# Interface substitutions in a minibinder against a DUF5615 protein

The target is a DUF5615 domain-containing protein from Gammaproteobacteria. Its binding site consists largely of loops, with nonpolar side chains bordered by charged groups.

Target sequence: MRWLLNESIPLTTIRELEAAGHDVLAIKEHSLGSRDEDVMALVHRERRVIVTFERDYGELVFRYRLPQPAGVVYLRFAPQTLQESAAHLLQLIASGAVLEGKFTTVDRTHIRQRPLA

Starting 74-residue minibinder: QRPPLTAEEAERTFMAALLNFLEDNGLPEMIPALSPEEIARLRREFRAFLRARGYQRPSKAEVRRFFARALGIQ

This is the structural model for those sequences.
């Protein structure tokens, strides 16, 4: 899959997703411009799924009327290890859940999905 | 105008930011080495830091400066 990882996601998660064969674009590793609009345009053009620990990051589309990402994954747990976000993402993929067109909320025990738009 | 952090959001922000700070500074081995008491102290100080700001969301730079001072790193 193609991902965008915002700055809240650990570097370890980038490495583990890439090792599993995913295309990862990480804000920490790239100068994507200074504005959320530029980031969202790139995410939309490349059809990336956003991953973030920040609830309001998934609201950028609605707040600023920006082009939609392929999907949003919101990690709603307090991480205790660097590996947890990658582990949850890989498990989510292995579950067969469809992320495109969805706002997916992941806590430690449950996954909740709603249409992105 | 981002809304103020809720208590639940503050806890997730604290943990994610702590882990990121240690990883970004080349100290990921400190994560399992921090005692529950040390984490509880850092959490209290982080919440006081947020309270002093009216629970407005701090910038990434402000959060990094907070942890650098609280952990004595740099």
């Amino acid at each position: 899959m193609r991902w965008l990882l915002n700055e809240s996601i650990p570097l370890t998660t980038i490495r583990e997703l890439e090792a599993a064969g995913h295309d990862v674009l990480a804000i920490k590793e790239h100068s994507l411009g200074s504005r959320d609009e530029d980031v969202m345009a790139l995410v939309h053009r490349e059809r990336r799924v956003i991953v973030t620990f920040e609830r309001d990051y998934g609201e950028l589309v609605f707040r600023y009327r920006l082009p939609q990402p392929a999907g949003v994954v919101y990690l709603r747990f307090a991480p205790q290890t660097l590996q947890e976000s990658a582990a949850h993402l890989l498990q989510l993929i292995a579950s067969g859940a469809v992320l495109e067109g969805k706002f997916t909320t992941v806590d430690r025990t449950h996954i909740r999905q709603r249409p992105l738009a | 105008q981002r809304p103020p952090l809720t208590a639940e959001e503050a806890e997730r922000t604290f943990m994610a930011a702590l882990l990121n700070f240690l990883e970004d500074n080349g100290l990921p081995e400190m994560i399992p080495a921090l005692s529950p008491e040390e984490i509880a102290r850092l959490r209290r100080e982080f919440r006081a830091f947020l309270r002093a700001r009216g629970y407005q969301r701090p910038s990434k730079a402000e959060v990094r400066r907070f942890f650098a001072r609280a952990l004595g790193i740099q």

Binder helix 1 lies across the target loop spanning R76 to L82 and also reaches target F53, K28 and the segment from S8 to T12. All structures and binding effects described here come from computational prediction rather than measurement. Each mutant is made from, and compared with, the working design, the best sequence up to that point.

## Helix 1 and the surface around target F53

With Q1E, M15L and N20D, binding is expected to decrease sharply relative to the starting design. Binder Q1 has no stable partner, but M15 rests on target A78, P79 and Q80, and N20 hydrogen-bonds to target K28 and the S8 backbone. Aspartate lacks asparagine's hydrogen-bond donor, which may matter, although the mutant cannot be placed reliably and no substitution is isolated.

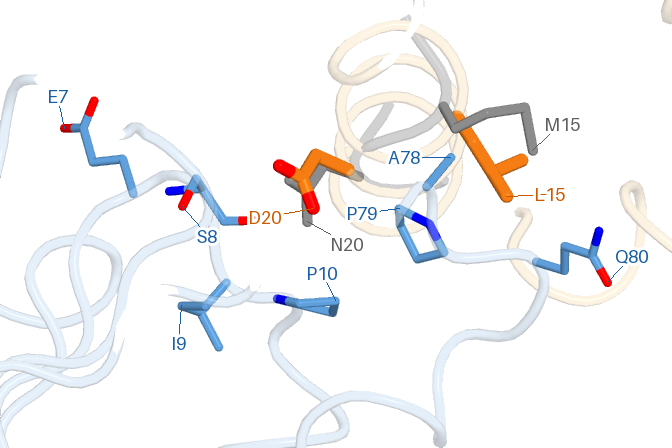
N20D and M15L overlaid on the earlier pose near target S8 and A78 to Q80, with old side chains gray, new ones orange and target residues blue. Here and below, any dashes link polar atoms that lie close in one sampled model; the text goes by what most predictions agree on, which may be fewer bonds.

The R12K mutant's predicted affinity increases. Binder R12 hydrogen-bonds to target Y74 but sits close to the like-charged target R76. Lysine keeps that bond, adds others to the backbone of target F53 and L75, and lies against F53, suggesting that its smaller charged group fits better. Binder E8 also gains a salt bridge to target R76. R12K is carried forward.

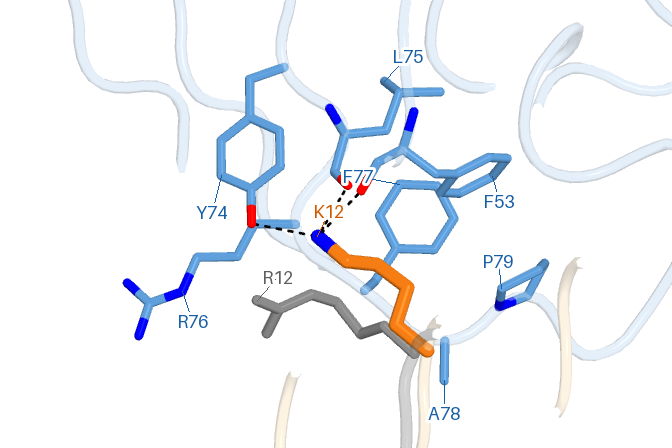
R12K among target F53, Y74, L75 and R76.

Together, A16V and D24E raise modelled affinity. Binder A16 touches only target P79, whereas valine also reaches S8 and F53. The acid at binder position 24 pairs with target K28 at either length. Fuller packing or a better-placed charge could account for the gain, and both substitutions enter the working design.

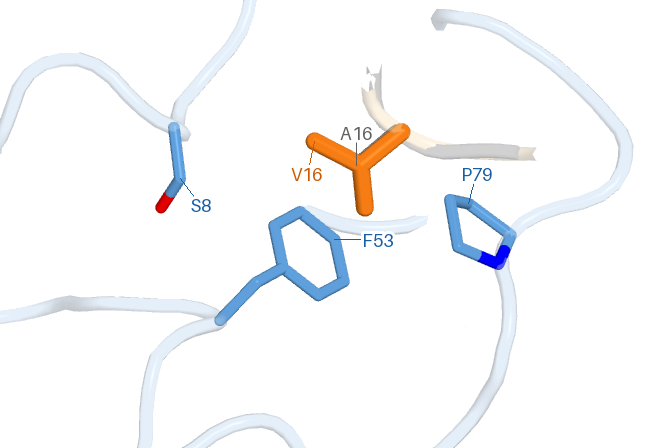
A16V beside target S8, F53 and P79.

Once K12R, V16A and R43E are introduced, binding is expected to decrease. Arginine gives up lysine's backbone hydrogen bonds and again brings its charge near target R76, consistent with the earlier single substitution. Alanine loses target S8, while binder position 43, in helix 3, has no steady contact in either form. The working design is retained.

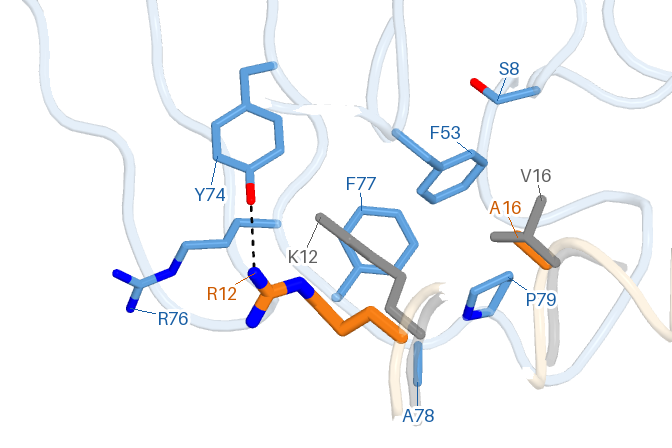
K12R and V16A with target S8, F53, Y74 and R76.

Computed affinity falls for the K12L, I31W, R57K mutant. Leucine rests against target F53, R76 and F77 without lysine's hydrogen bonds. In binder helix 2, tryptophan trades the I31 contact with target L82 for one with Q80, while binder K57 preserves a salt bridge to target E54. Either of the first two changes could plausibly be responsible, and the mutant is set aside.

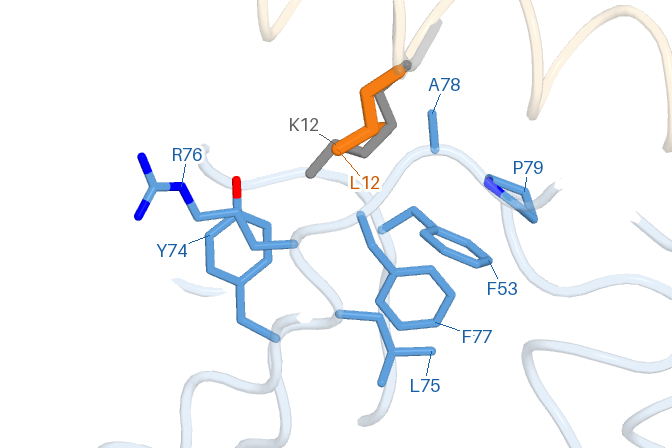
K12L among target F53, Y74, R76 and F77.

The V16H and E23A pair greatly lowers predicted affinity, leaving no dependable model of the complex. Histidine may be too large for the space that V16 occupies beside target F53 and P79. Alanine removes the binder carboxylate that hydrogen-bonds to the backbone of target L11 and T12 and to the T12 side chain.

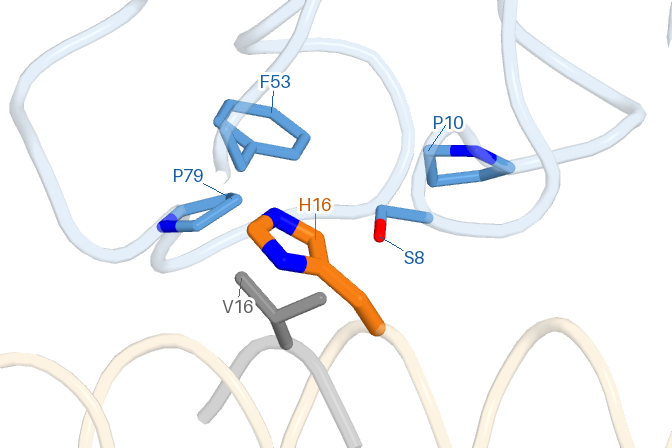
V16H near target S8, P10, F53 and P79.

## The target L11 and T12 backbone and the R76 to L82 loop

With E23Q and I31A, binding is expected to drop far below that of the working design. Glutamine keeps the backbone bonds to target L11 and T12 but loses the bond to the T12 side chain, and A31 no longer reaches target L82. Target L11 and T12 begin a helix, where exposed amides generally favor a negative charge. Neutralizing binder E23 may therefore be costly, though its effect cannot be separated from the lost packing.

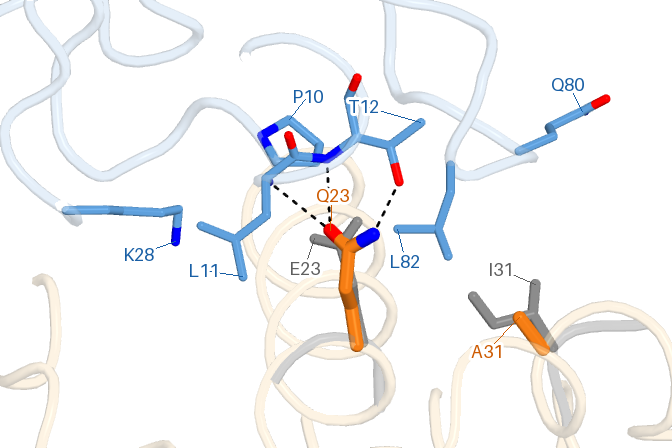
E23Q and I31A with target P10, L11, T12 and L82.

The E9W, K12D, K60Y mutant's modelled affinity decreases. Tryptophan forfeits the binder E9 salt bridge to target R55 and only grazes E54 and D56. Aspartate retains none of the K12 contacts, and binder E8 loses its pairing with target R76. New contacts, including those of Y60 in binder helix 4 with target E7 and E54, apparently do not compensate.

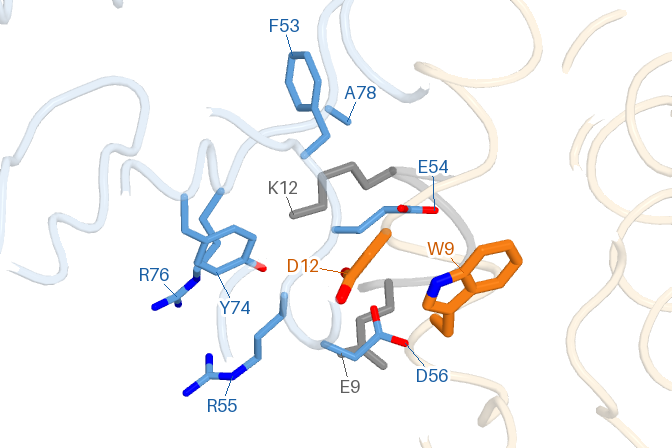
K12D and E9W near target F53, E54, R55 and R76.

M15K alone leaves predicted affinity about unchanged. Methionine touches target A78 and P79 in the working design, whereas lysine keeps only A78. Its aliphatic stem may partly replace methionine, and a new salt bridge from binder R57 to target D56 may offset any loss. The working design keeps M15.

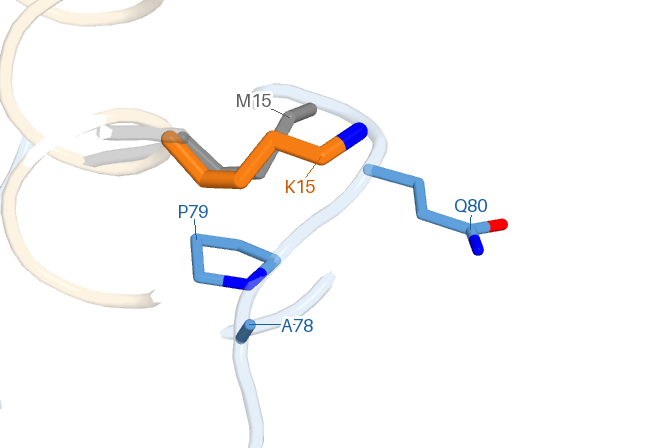
M15K beside target A78, P79 and Q80.

When E11M, K12Y and L19T are combined, binding is expected to decrease steeply. Binder E11 only brushes target A78, so the other two sites are likelier causes. Tyrosine may crowd the space around target F53 and Y74, and threonine offers less nonpolar surface than L19 to target P79 and T81. Without a reliable bound structure, both explanations are tentative.

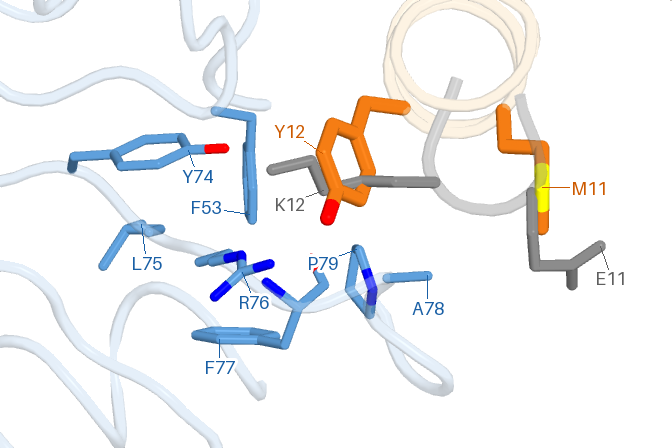
K12Y and E11M near target F53, Y74, R76 and A78.

Computed affinity rises for the K12I, V16A, R65E mutant. Isoleucine lies against target F53, R76 and F77 without lysine's hydrogen bonds, alanine loses target S8, and binder position 65, in helix 4, stays out of contact. Binder E8 adds packing with target R76, and binder R57 gains a salt bridge to target D56. These contacts do not fully explain the gain, since leucine touches the same residues in a less favorable mutant. Side-chain shape or the accompanying substitutions may make the difference. All three are carried forward.

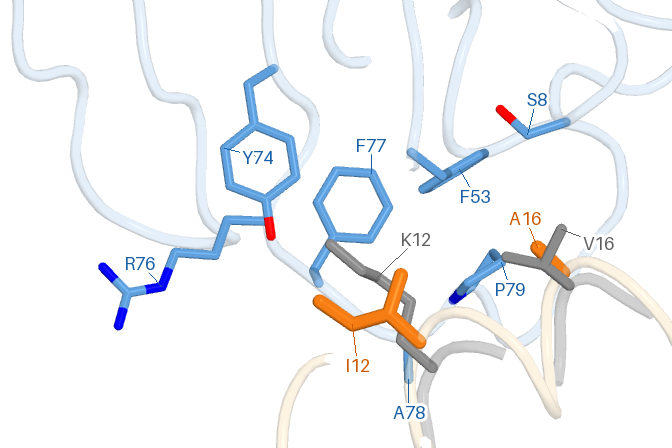
K12I and V16A with target S8, F53, R76, F77 and P79.

## The charged rim and the surface around target P79

Y55D with K60A lowers predicted affinity. Binder loop position 55 has no stable target contact before or after, and alanine removes only the glancing approach of binder K60 to target E7 and K28. Direct contacts explain little here, so the added net negative charge or an effect on the binder's fold may be involved.

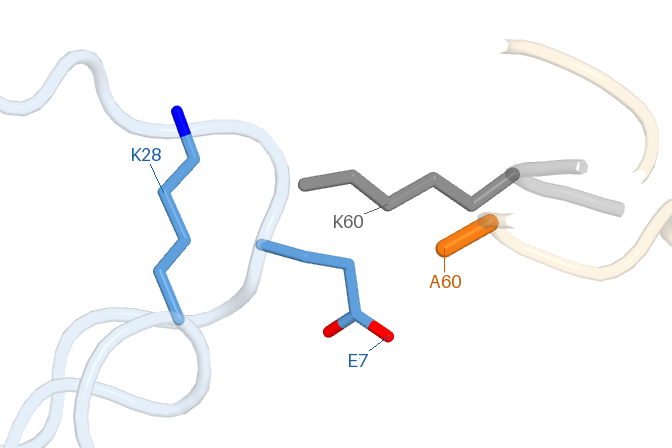
K60A near target E7 and K28.

With E8D, L19V and E24G, binding is expected to weaken relative to the working design. Aspartate keeps the salt bridge to target R76 but loses the accompanying packing, and valine touches target L82 in place of P79 and T81. Glycine, which generally destabilizes helices, removes the E24 salt bridge to target K28, although binder E23 takes over that pairing. Any of these shorter residues could contribute.

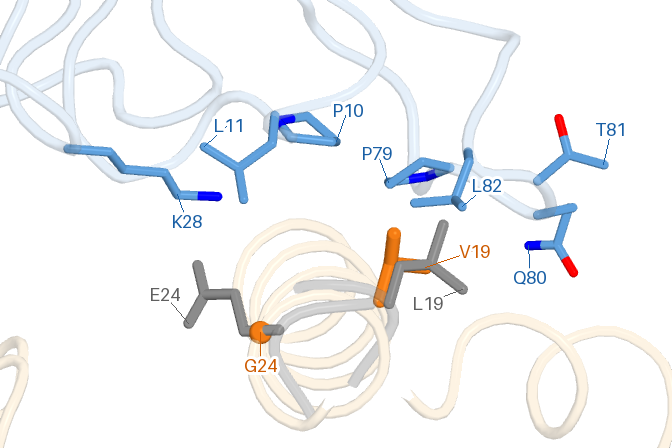
L19V and E24G with target K28, P79, T81 and L82.

The E8Y, A16I, L19Q mutant's predicted affinity decreases greatly, and its placement is uncertain. Tyrosine removes the charge that pairs with target R76, isoleucine adds bulk beside target F53, and glutamine puts a polar group where leucine meets target P79 and T81. Their separate effects are unresolved.

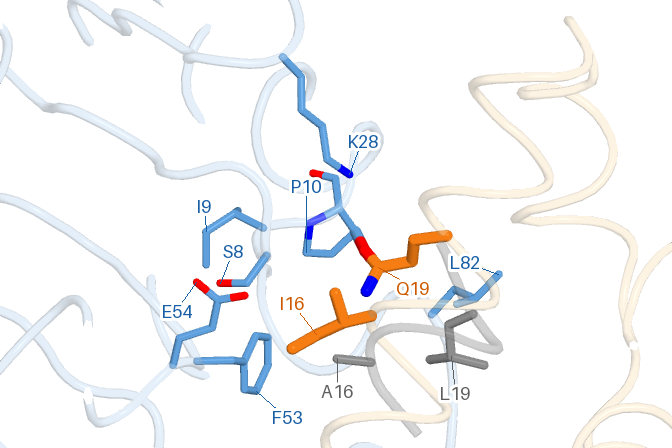
L19Q and A16I near target S8, P10, F53 and L82.

Combining L19D and E23L sharply lowers modelled affinity, with no trustworthy bound arrangement. The pair inverts the chemistry of two neighboring sites. An acid replaces the leucine on target P79, and a hydrocarbon replaces the hydrogen-bond acceptor at target L11 and T12, probably mismatching both.

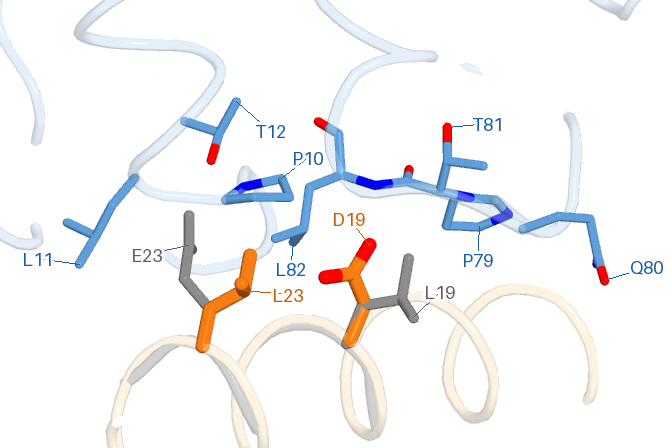
L19D and E23L overlaid on the earlier pose near target L11, T12, P79 and T81.

Once M15G, L19S and P28L are introduced, binding is expected to fall far below that of the working design. Glycine and serine strip away most of the binder surface covering target A78 to T81 and may loosen helix 1. Binder P28, in helix 2, only skims target L82. The mutant cannot be positioned with confidence, so lost packing remains an inference.

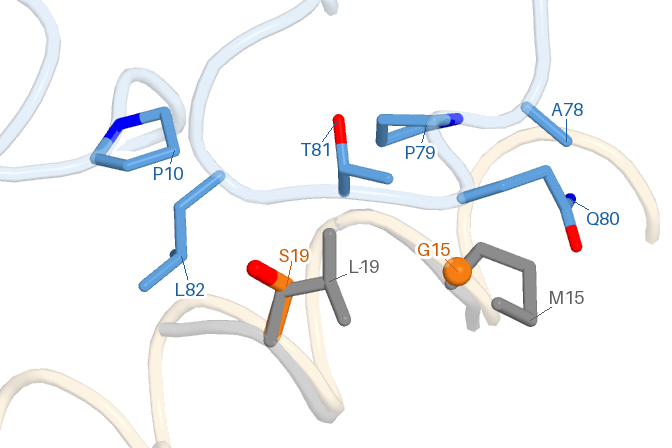
L19S and M15G overlaid on the earlier pose near target A78 to L82.

## The interface as a whole

The best design is the K12I, V16A, R65E mutant, which is predicted to bind far better than the starting sequence. Its net substitutions are R12I, D24E and R65E.

Final sequence: QRPPLTAEEAEITFMAALLNFLEENGLPEMIPALSPEEIARLRREFRAFLRARGYQRPSKAEVREFFARALGIQ

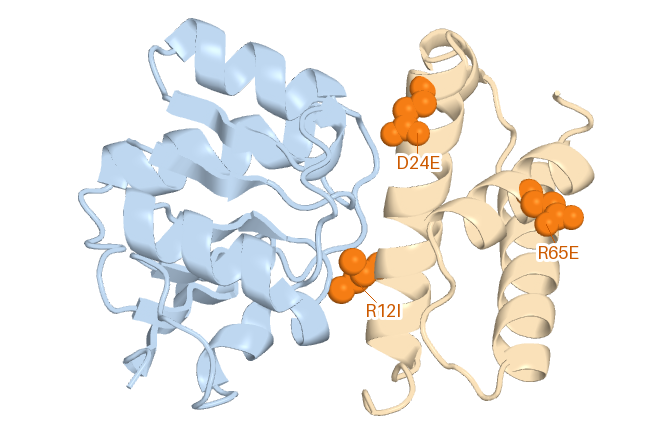
The final complex, with the target pale blue, the binder pale orange and the side chains from R12I, D24E and R65E as orange spheres.

The predictions favor a binder helix with a nonpolar center and acidic flanks. At binder position 12, facing target F53, R76 and F77, isoleucine appears in the best combination and lysine is preferred to arginine. Position 16 accommodates alanine or valine, L19 covers target P79 and T81, and position 15 tolerates methionine or lysine. Binder I31 extends the packing to target L82.

Around this center, the favored designs keep binder E23 at the target L11 and T12 backbone and binder N20 beside target S8. Binder acids at positions 8, 9 and 24 pair with target R76, R55 and K28, respectively, while binder R2 and R57 meet the acidic target residues D36, E54 and D56. The predictions disfavor mutants that remove the E23 carboxylate, shorten L19 or make it polar, enlarge position 16 beyond valine, or carry aspartate at 12 or 20 or tyrosine at 12. These cautions all rest on combined substitutions, so each is less certain for a single position.